Q: The target is the PH domain of human unconventional myosin-X (residues unprefixed): EALKQGWLHKKGGGSSTLSRRNWKKRWFVLRQSKLMYFENDSEEKLKGTVEVRTAKEIIDNTTKENGIDIIMADRTFHLIAESPEDASQWFSVLSQVHA

The starting antibody Fv, numbered sequentially along its heavy (H:) and light (L:) chains, is: VH: EVQLVESGGGLVQPGGSLRLSCAASGFTFSDYIINWVRQAPGKGLEWVGEIEIKPDSYTTHYAESVKGRFTISRDDSKNSLYLQMNSLKTEDTAVYYCARSEGDDKIVDNDEDSDVPWGQGTTVTVSS VL: DIVMTQTPLSLSVTPGQPASISCKSSQSRLELVDLDDYNWVLQKPGQSPQRLIYELDDRDSGVPDRFSGSGSGTDFTLKISRVEAEDVGVYYCMQSYSYTTFGQGTKLEIK

A: Every structure and every effect on binding here is computed from a prediction of the interface, not measured.

Q: Is L:V33N/L:Y99Q likely to strengthen binding?

A: No, it is predicted to weaken it, so the starting design remains the incumbent. L:N33 keeps the backbone hydrogen bond to T49, but L:Q99 loses the tyrosine's contact with S15. The missing ring may matter, though the trial cannot separate the mutations.

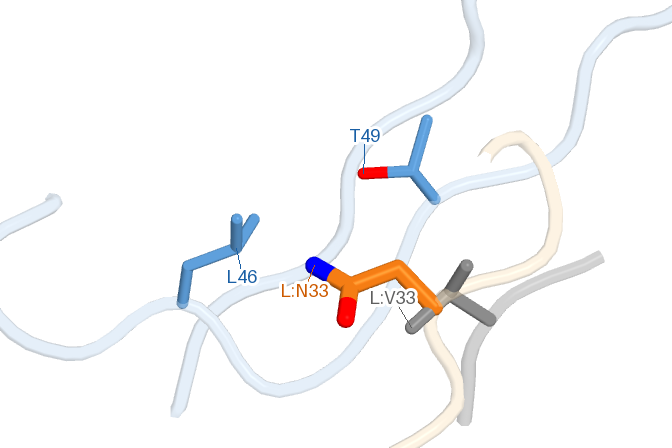
L:V33N near L46 and T49, with the old side chain gray, the new one orange and target residues blue. Throughout, dashed lines are the polar contacts of just the one model drawn; the text counts only contacts that most of the models share.

Q: Does the antibody bind better with H:S101W/L:E31Q?

A: No, worse, by the prediction. In CDR-H3, H:S101 hydrogen-bonds to the T17 backbone, whereas tryptophan only grazes R21 and may be too bulky for that spot. L:Q31 retains the backbone bond to E51 but leaves T54.

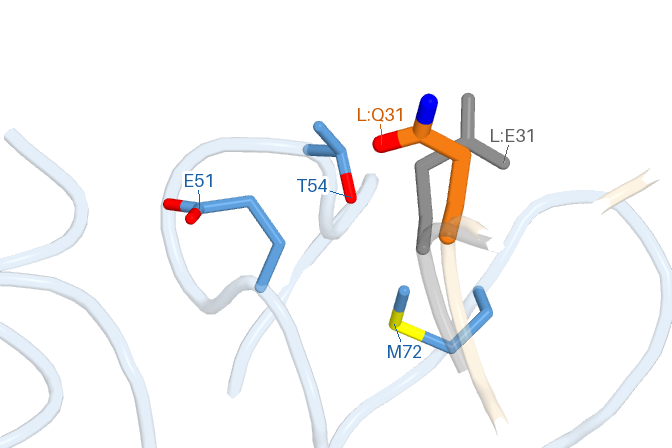
L:E31Q beside E51, T54 and M72.

Q: Would L:L32Y/L:L35H make a stronger or weaker binder?

A: Stronger, as modelled, and this becomes the incumbent. In CDR-L1, L:Y32 keeps leucine's contacts with V50, M72 and F77, reaches R75 and hydrogen-bonds to D74. Tyrosine plausibly suits a hydrophobic patch with a polar rim. L:H35 adds a hydrogen bond to the L46 backbone, so either mutation could contribute.

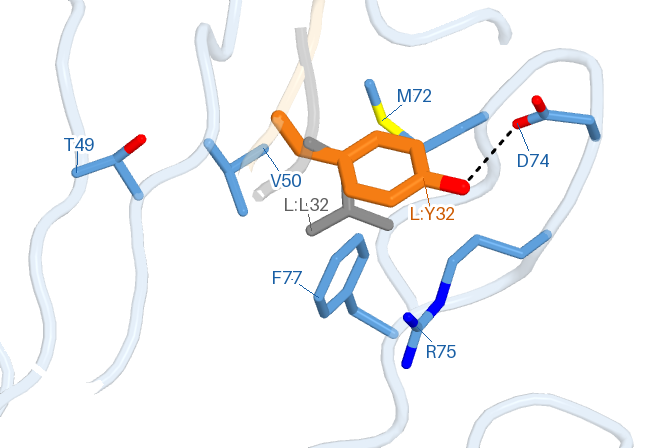
L:L32Y among V50, M72, D74, R75 and F77.

Q: Suppose H:D111Q/L:Y32M goes in. What happens to binding?

A: Predicted binding decreases. H:Q111 gives up a salt bridge with R20. L:M32 still lies against R75 and F77 but loses V50, M72 and the bond to D74, so both charge pairing and coverage of the patch suffer.

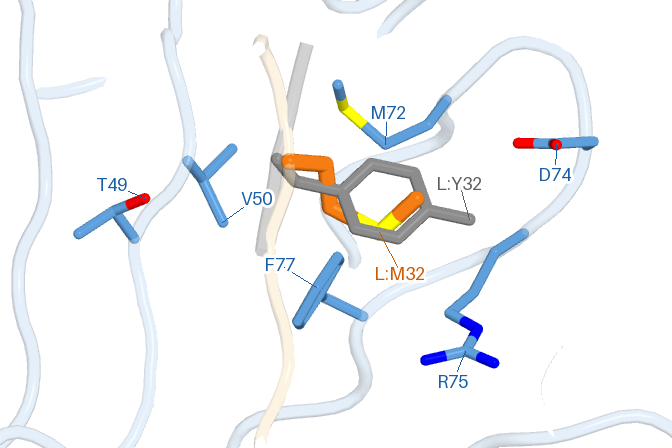
L:Y32M among V50, M72, D74, R75 and F77.

Q: Would H:D105L/H:I107L compromise the hold on the target?

A: Unlikely; the computed hold is about the same, and the incumbent stays. H:L107 rests on H9 and W23 as isoleucine does. H:L105 forfeits salt bridges with K11 and K64, but the pose shifts and H:E52 pairs with R20, which may compensate.

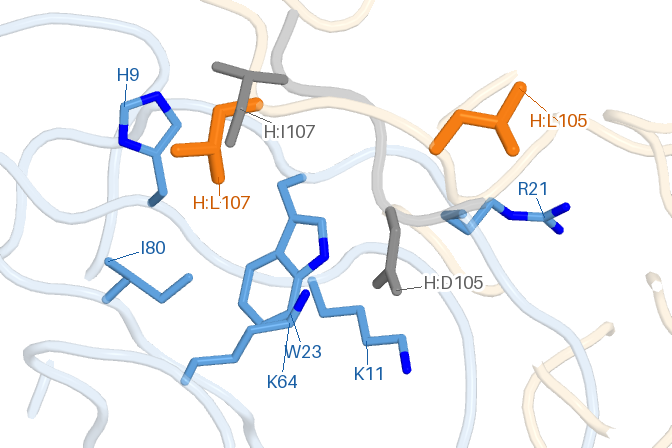
H:D105L/H:I107L near H9, K11, W23 and K64.

Q: Would it bind better or worse after H:G103Y/H:D104P/H:K106G/L:E31G?

A: Neither; binding is expected to be similar, and none is kept. H:Y103 gains contact with R20 and N22, while H:P104 remains peripheral. The glycines still make backbone bonds to W23 and E51, suggesting that those positions work mainly through their main chain.

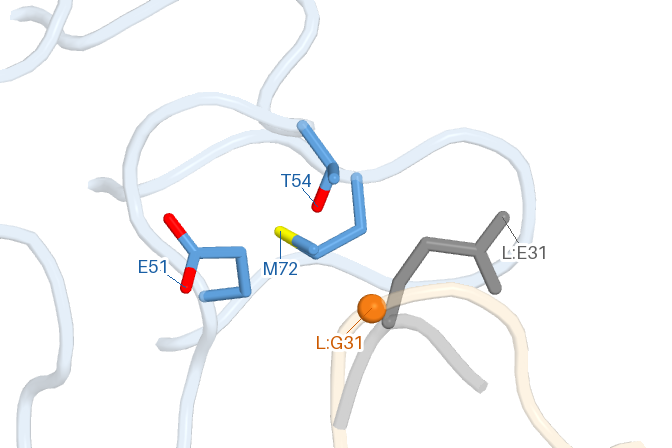
L:E31G beside E51, T54 and M72.

Q: Is H:E50R/L:D34Q likely to strengthen binding?

A: No, the prediction is far weaker binding. In CDR-H2, H:R50 trades T17 for S15 and brings positive charge toward a target loop that carries R20 and R21. L:Q34 loses salt bridges with K10 and R75, although it hydrogen-bonds to K10. Both make the antibody less negative against a basic surface, which may explain the drop.

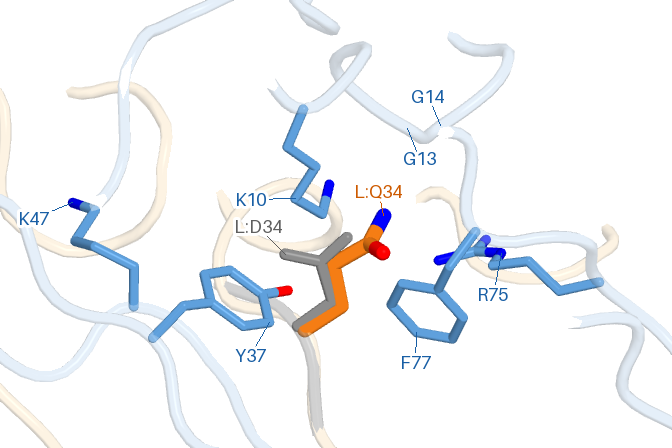
L:D34Q near K10, Y37, R75 and F77.

Q: Does it bind better with L:R29D/L:V33I?

A: Yes, better in the prediction, and both join the incumbent. L:R29 only brushes D74, and aspartate there has no steady contact. L:I33 makes the same backbone bond to T49 as valine. These contacts do not explain the gain.

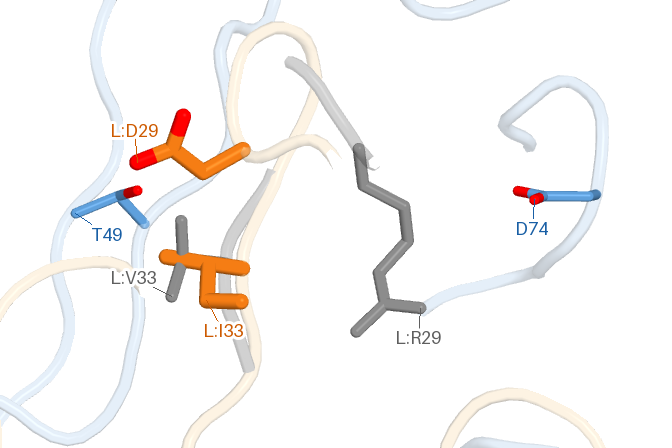
L:R29D/L:V33I with T49 and D74.

Q: With H:S101P/L:S96D, would you call the binder stronger or weaker?

A: Weaker, as computed. L:D96 in CDR-L3 gains hydrogen bonds to S16 and S19, and H:P101 sits against T17. However, H:K106 and H:V108 lose their backbone pairing with W23. New local bonds may not repay a disturbance further along CDR-H3.

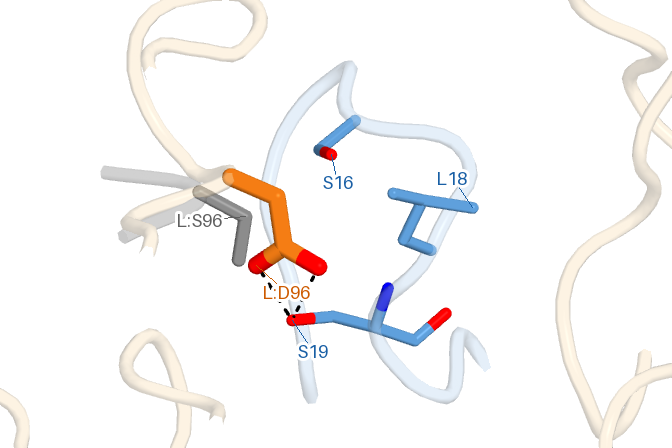
L:S96D beside S16, L18 and S19.

Q: What happens to binding if H:R100Y/H:G103L is introduced?

A: Modelled binding stays put, as does the incumbent. H:Y100, like the arginine, hardly reaches the target. H:L103 settles against R21, but H:K106 loses its backbone bond to W23, so gains and losses may cancel.

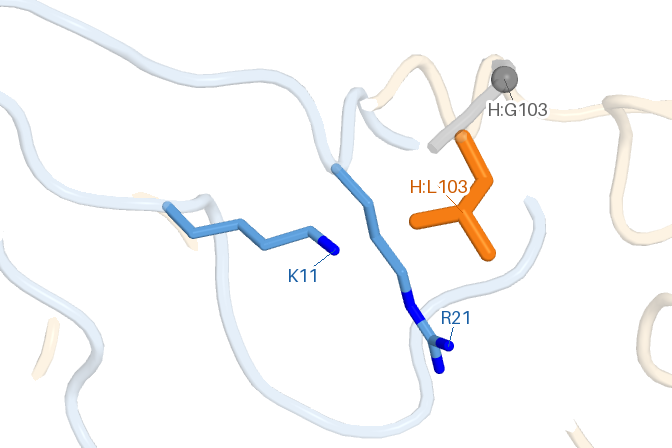
H:G103L near K11 and R21.

Q: Would H:G103R/H:D104P loosen the hold?

A: Yes, a looser hold is predicted. Proline removes the salt bridge that H:D104 makes with R21 in this incumbent, and H:R103 puts a positive charge near R21 without a firm contact. The same proline appears in an earlier neutral trial, so the arginine or the combination may be responsible.

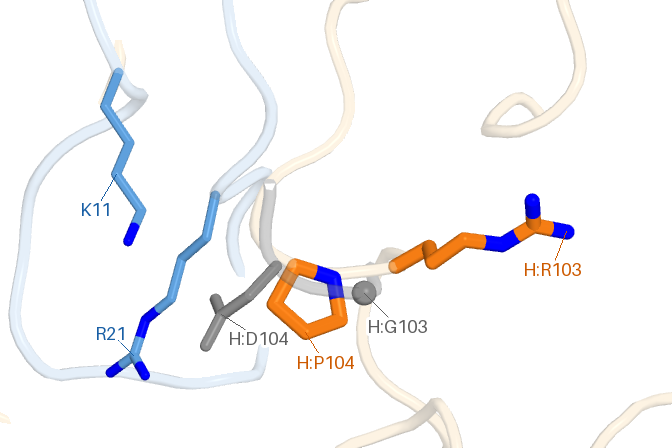
H:G103R/H:D104P near K11 and R21.

Q: Is binding better or worse after H:D113E/L:D34V/L:D37E/L:S98N?

A: Better, according to the prediction, and all four enter the incumbent. L:V34 gives up salt bridges with K10 and R75 for nonpolar contact with F77. The longer L:E37 keeps its bridge to R75 and reaches the G13 backbone. H:E113 and L:N98 stay at the fringe. No single mutation can be credited, but the charge of L:D34 appears dispensable here.

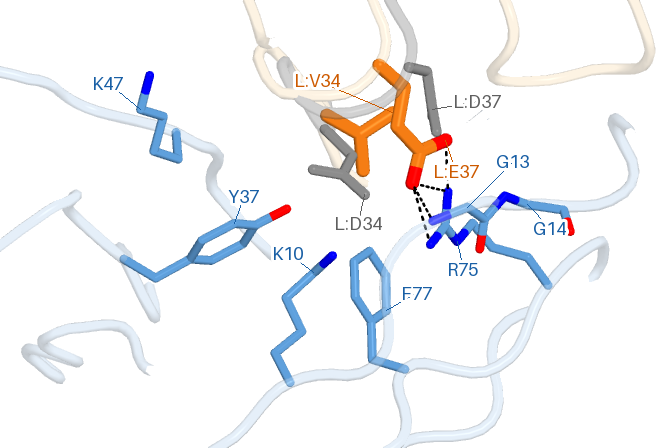
L:D34V/L:D37E among K10, G13, R75 and F77.

Q: Is H:D104A/L:I33T/L:E37D/L:Y99G likely to strengthen binding?

A: No, it is expected to weaken it. L:T33 adds hydrogen bonds to T49 and L:D37 keeps glutamate's contacts, but H:A104 loses a backbone bond to N22 and L:G99 largely lets go of S15. As in the first trial, a polar residue at L:33 accompanies removal of L:Y99, so either could be costly.

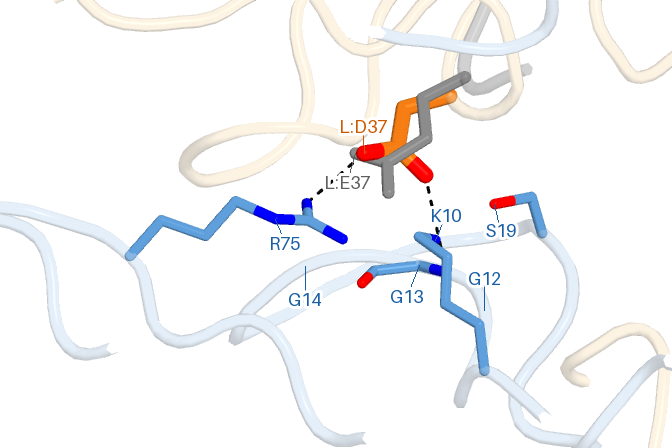
L:E37D near G13, G14 and R75.

Q: Does the antibody bind better with L:D36E/L:Y97F?

A: No, about the same as modelled, so neither is kept. L:E36 preserves the salt bridges with K10 and R26, suggesting that charge matters more than length there. L:Y97 only skims the target, and phenylalanine makes a backbone bond to S15.

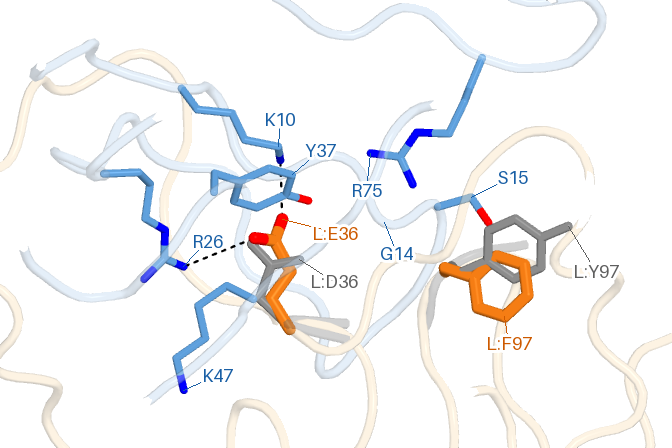
L:D36E/L:Y97F with K10, S15, R26 and Y37.

Q: Would H:D104Q/L:H35E give a stronger or weaker binder?

A: Weaker, by the prediction. Both positions keep their backbone bonds, to N22 and K47 respectively, but L:E35 loses histidine's packing against K47 and forms no salt bridge in return. An acid near a lysine does not guarantee a pairing.

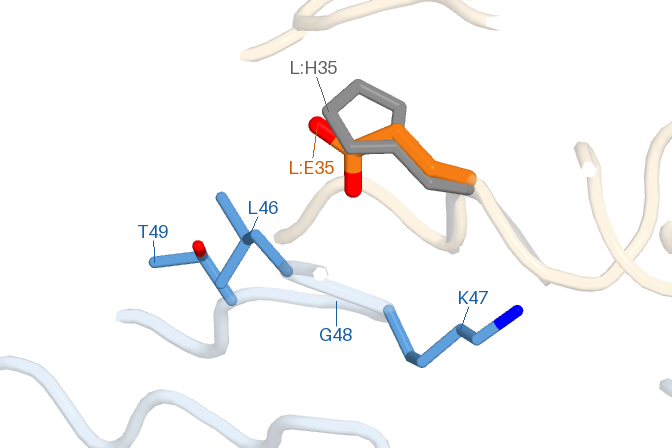
L:H35E beside L46, K47 and G48.

Q: Suppose L:Y32W/L:D58K is made. What happens to binding?

A: Computed binding decreases. L:W32 reproduces tyrosine's contacts, including the bond to D74. In CDR-L2, L:K58 loses salt bridges with K45 and K47 and sits near R20 and R26. Charge reversal is the likelier cause, though tryptophan is not tested alone.

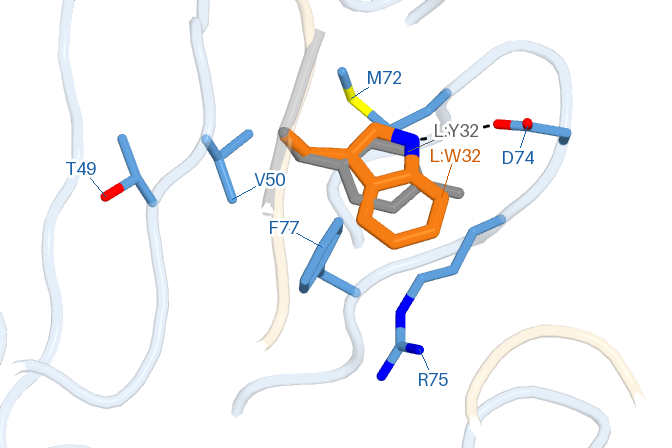
L:Y32W among V50, M72, D74, R75 and F77.

Q: Would H:G103W/L:D36Y compromise the hold?

A: Yes, the predicted hold is far weaker. L:Y36 still touches K10 and K47, but the salt bridges with K10 and R26 and the backbone bond to K47 disappear. H:W103 makes little contact, and other large residues there appear in neutral trials, which points toward the lost acid.

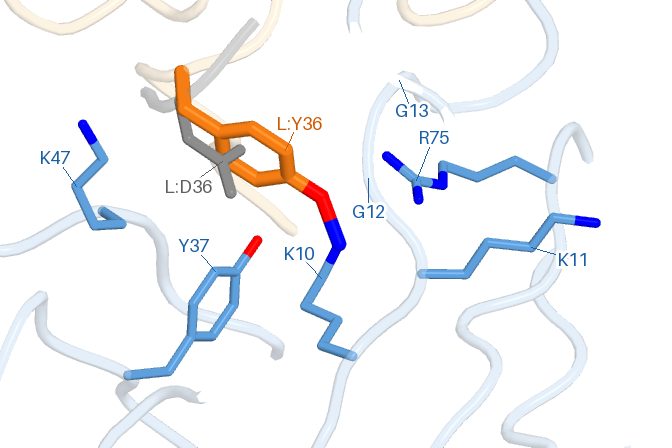
L:D36Y near K10, G12, Y37 and K47.

Q: Which design comes out best overall?

A: The incumbent carrying H:D113E and L:R29D/L:L32Y/L:V33I/L:D34V/L:L35H/L:D37E/L:S98N. It is predicted to bind far better than the start, and its interface is modelled with confidence.

Its sequence is: VH: EVQLVESGGGLVQPGGSLRLSCAASGFTFSDYIINWVRQAPGKGLEWVGEIEIKPDSYTTHYAESVKGRFTISRDDSKNSLYLQMNSLKTEDTAVYYCARSEGDDKIVDNDEESDVPWGQGTTVTVSS VL: DIVMTQTPLSLSVTPGQPASISCKSSQSDLEYIVHDEYNWVLQKPGQSPQRLIYELDDRDSGVPDRFSGSGSGTDFTLKISRVEAEDVGVYYCMQSYNYTTFGQGTKLEIK

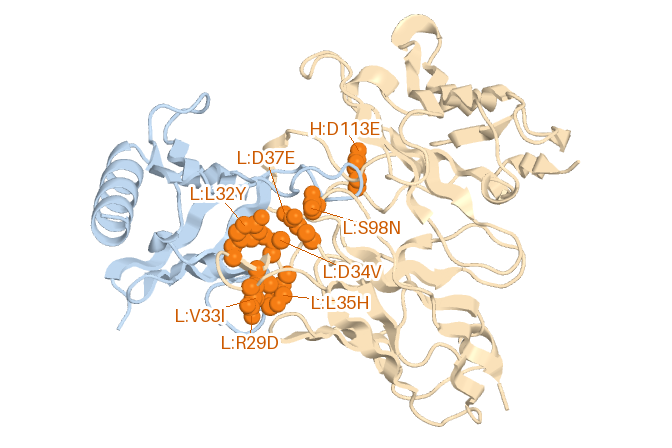
The final complex, with the target pale blue, the antibody pale orange and side chains that differ from the start as orange spheres.

Q: What does this target want from a binder?

A: The predictions favor a CDR-L1 whose backbone pairs with the target strand at K47, T49 and E51. Along it, they favor tyrosine at L:32 over V50, M72 and F77, nonpolar residues at L:33 and L:34, and histidine at L:35. Acids meet the surrounding basic residues: L:D36 at K10 and R26, L:E37 at R75, L:E55 at R20, K24 and R26, and L:D58 at K45 and K47.

On the heavy chain, they favor H:E50 and a small H:S101 beside T17, acids facing R20 and R21, and CDR-H3 backbone pairing with W23. They disfavor positive charge at H:50, H:103 or L:58, and losing the acid at L:36 or the ring at L:99. Because the mutations come in groups, each single-position preference remains an inference.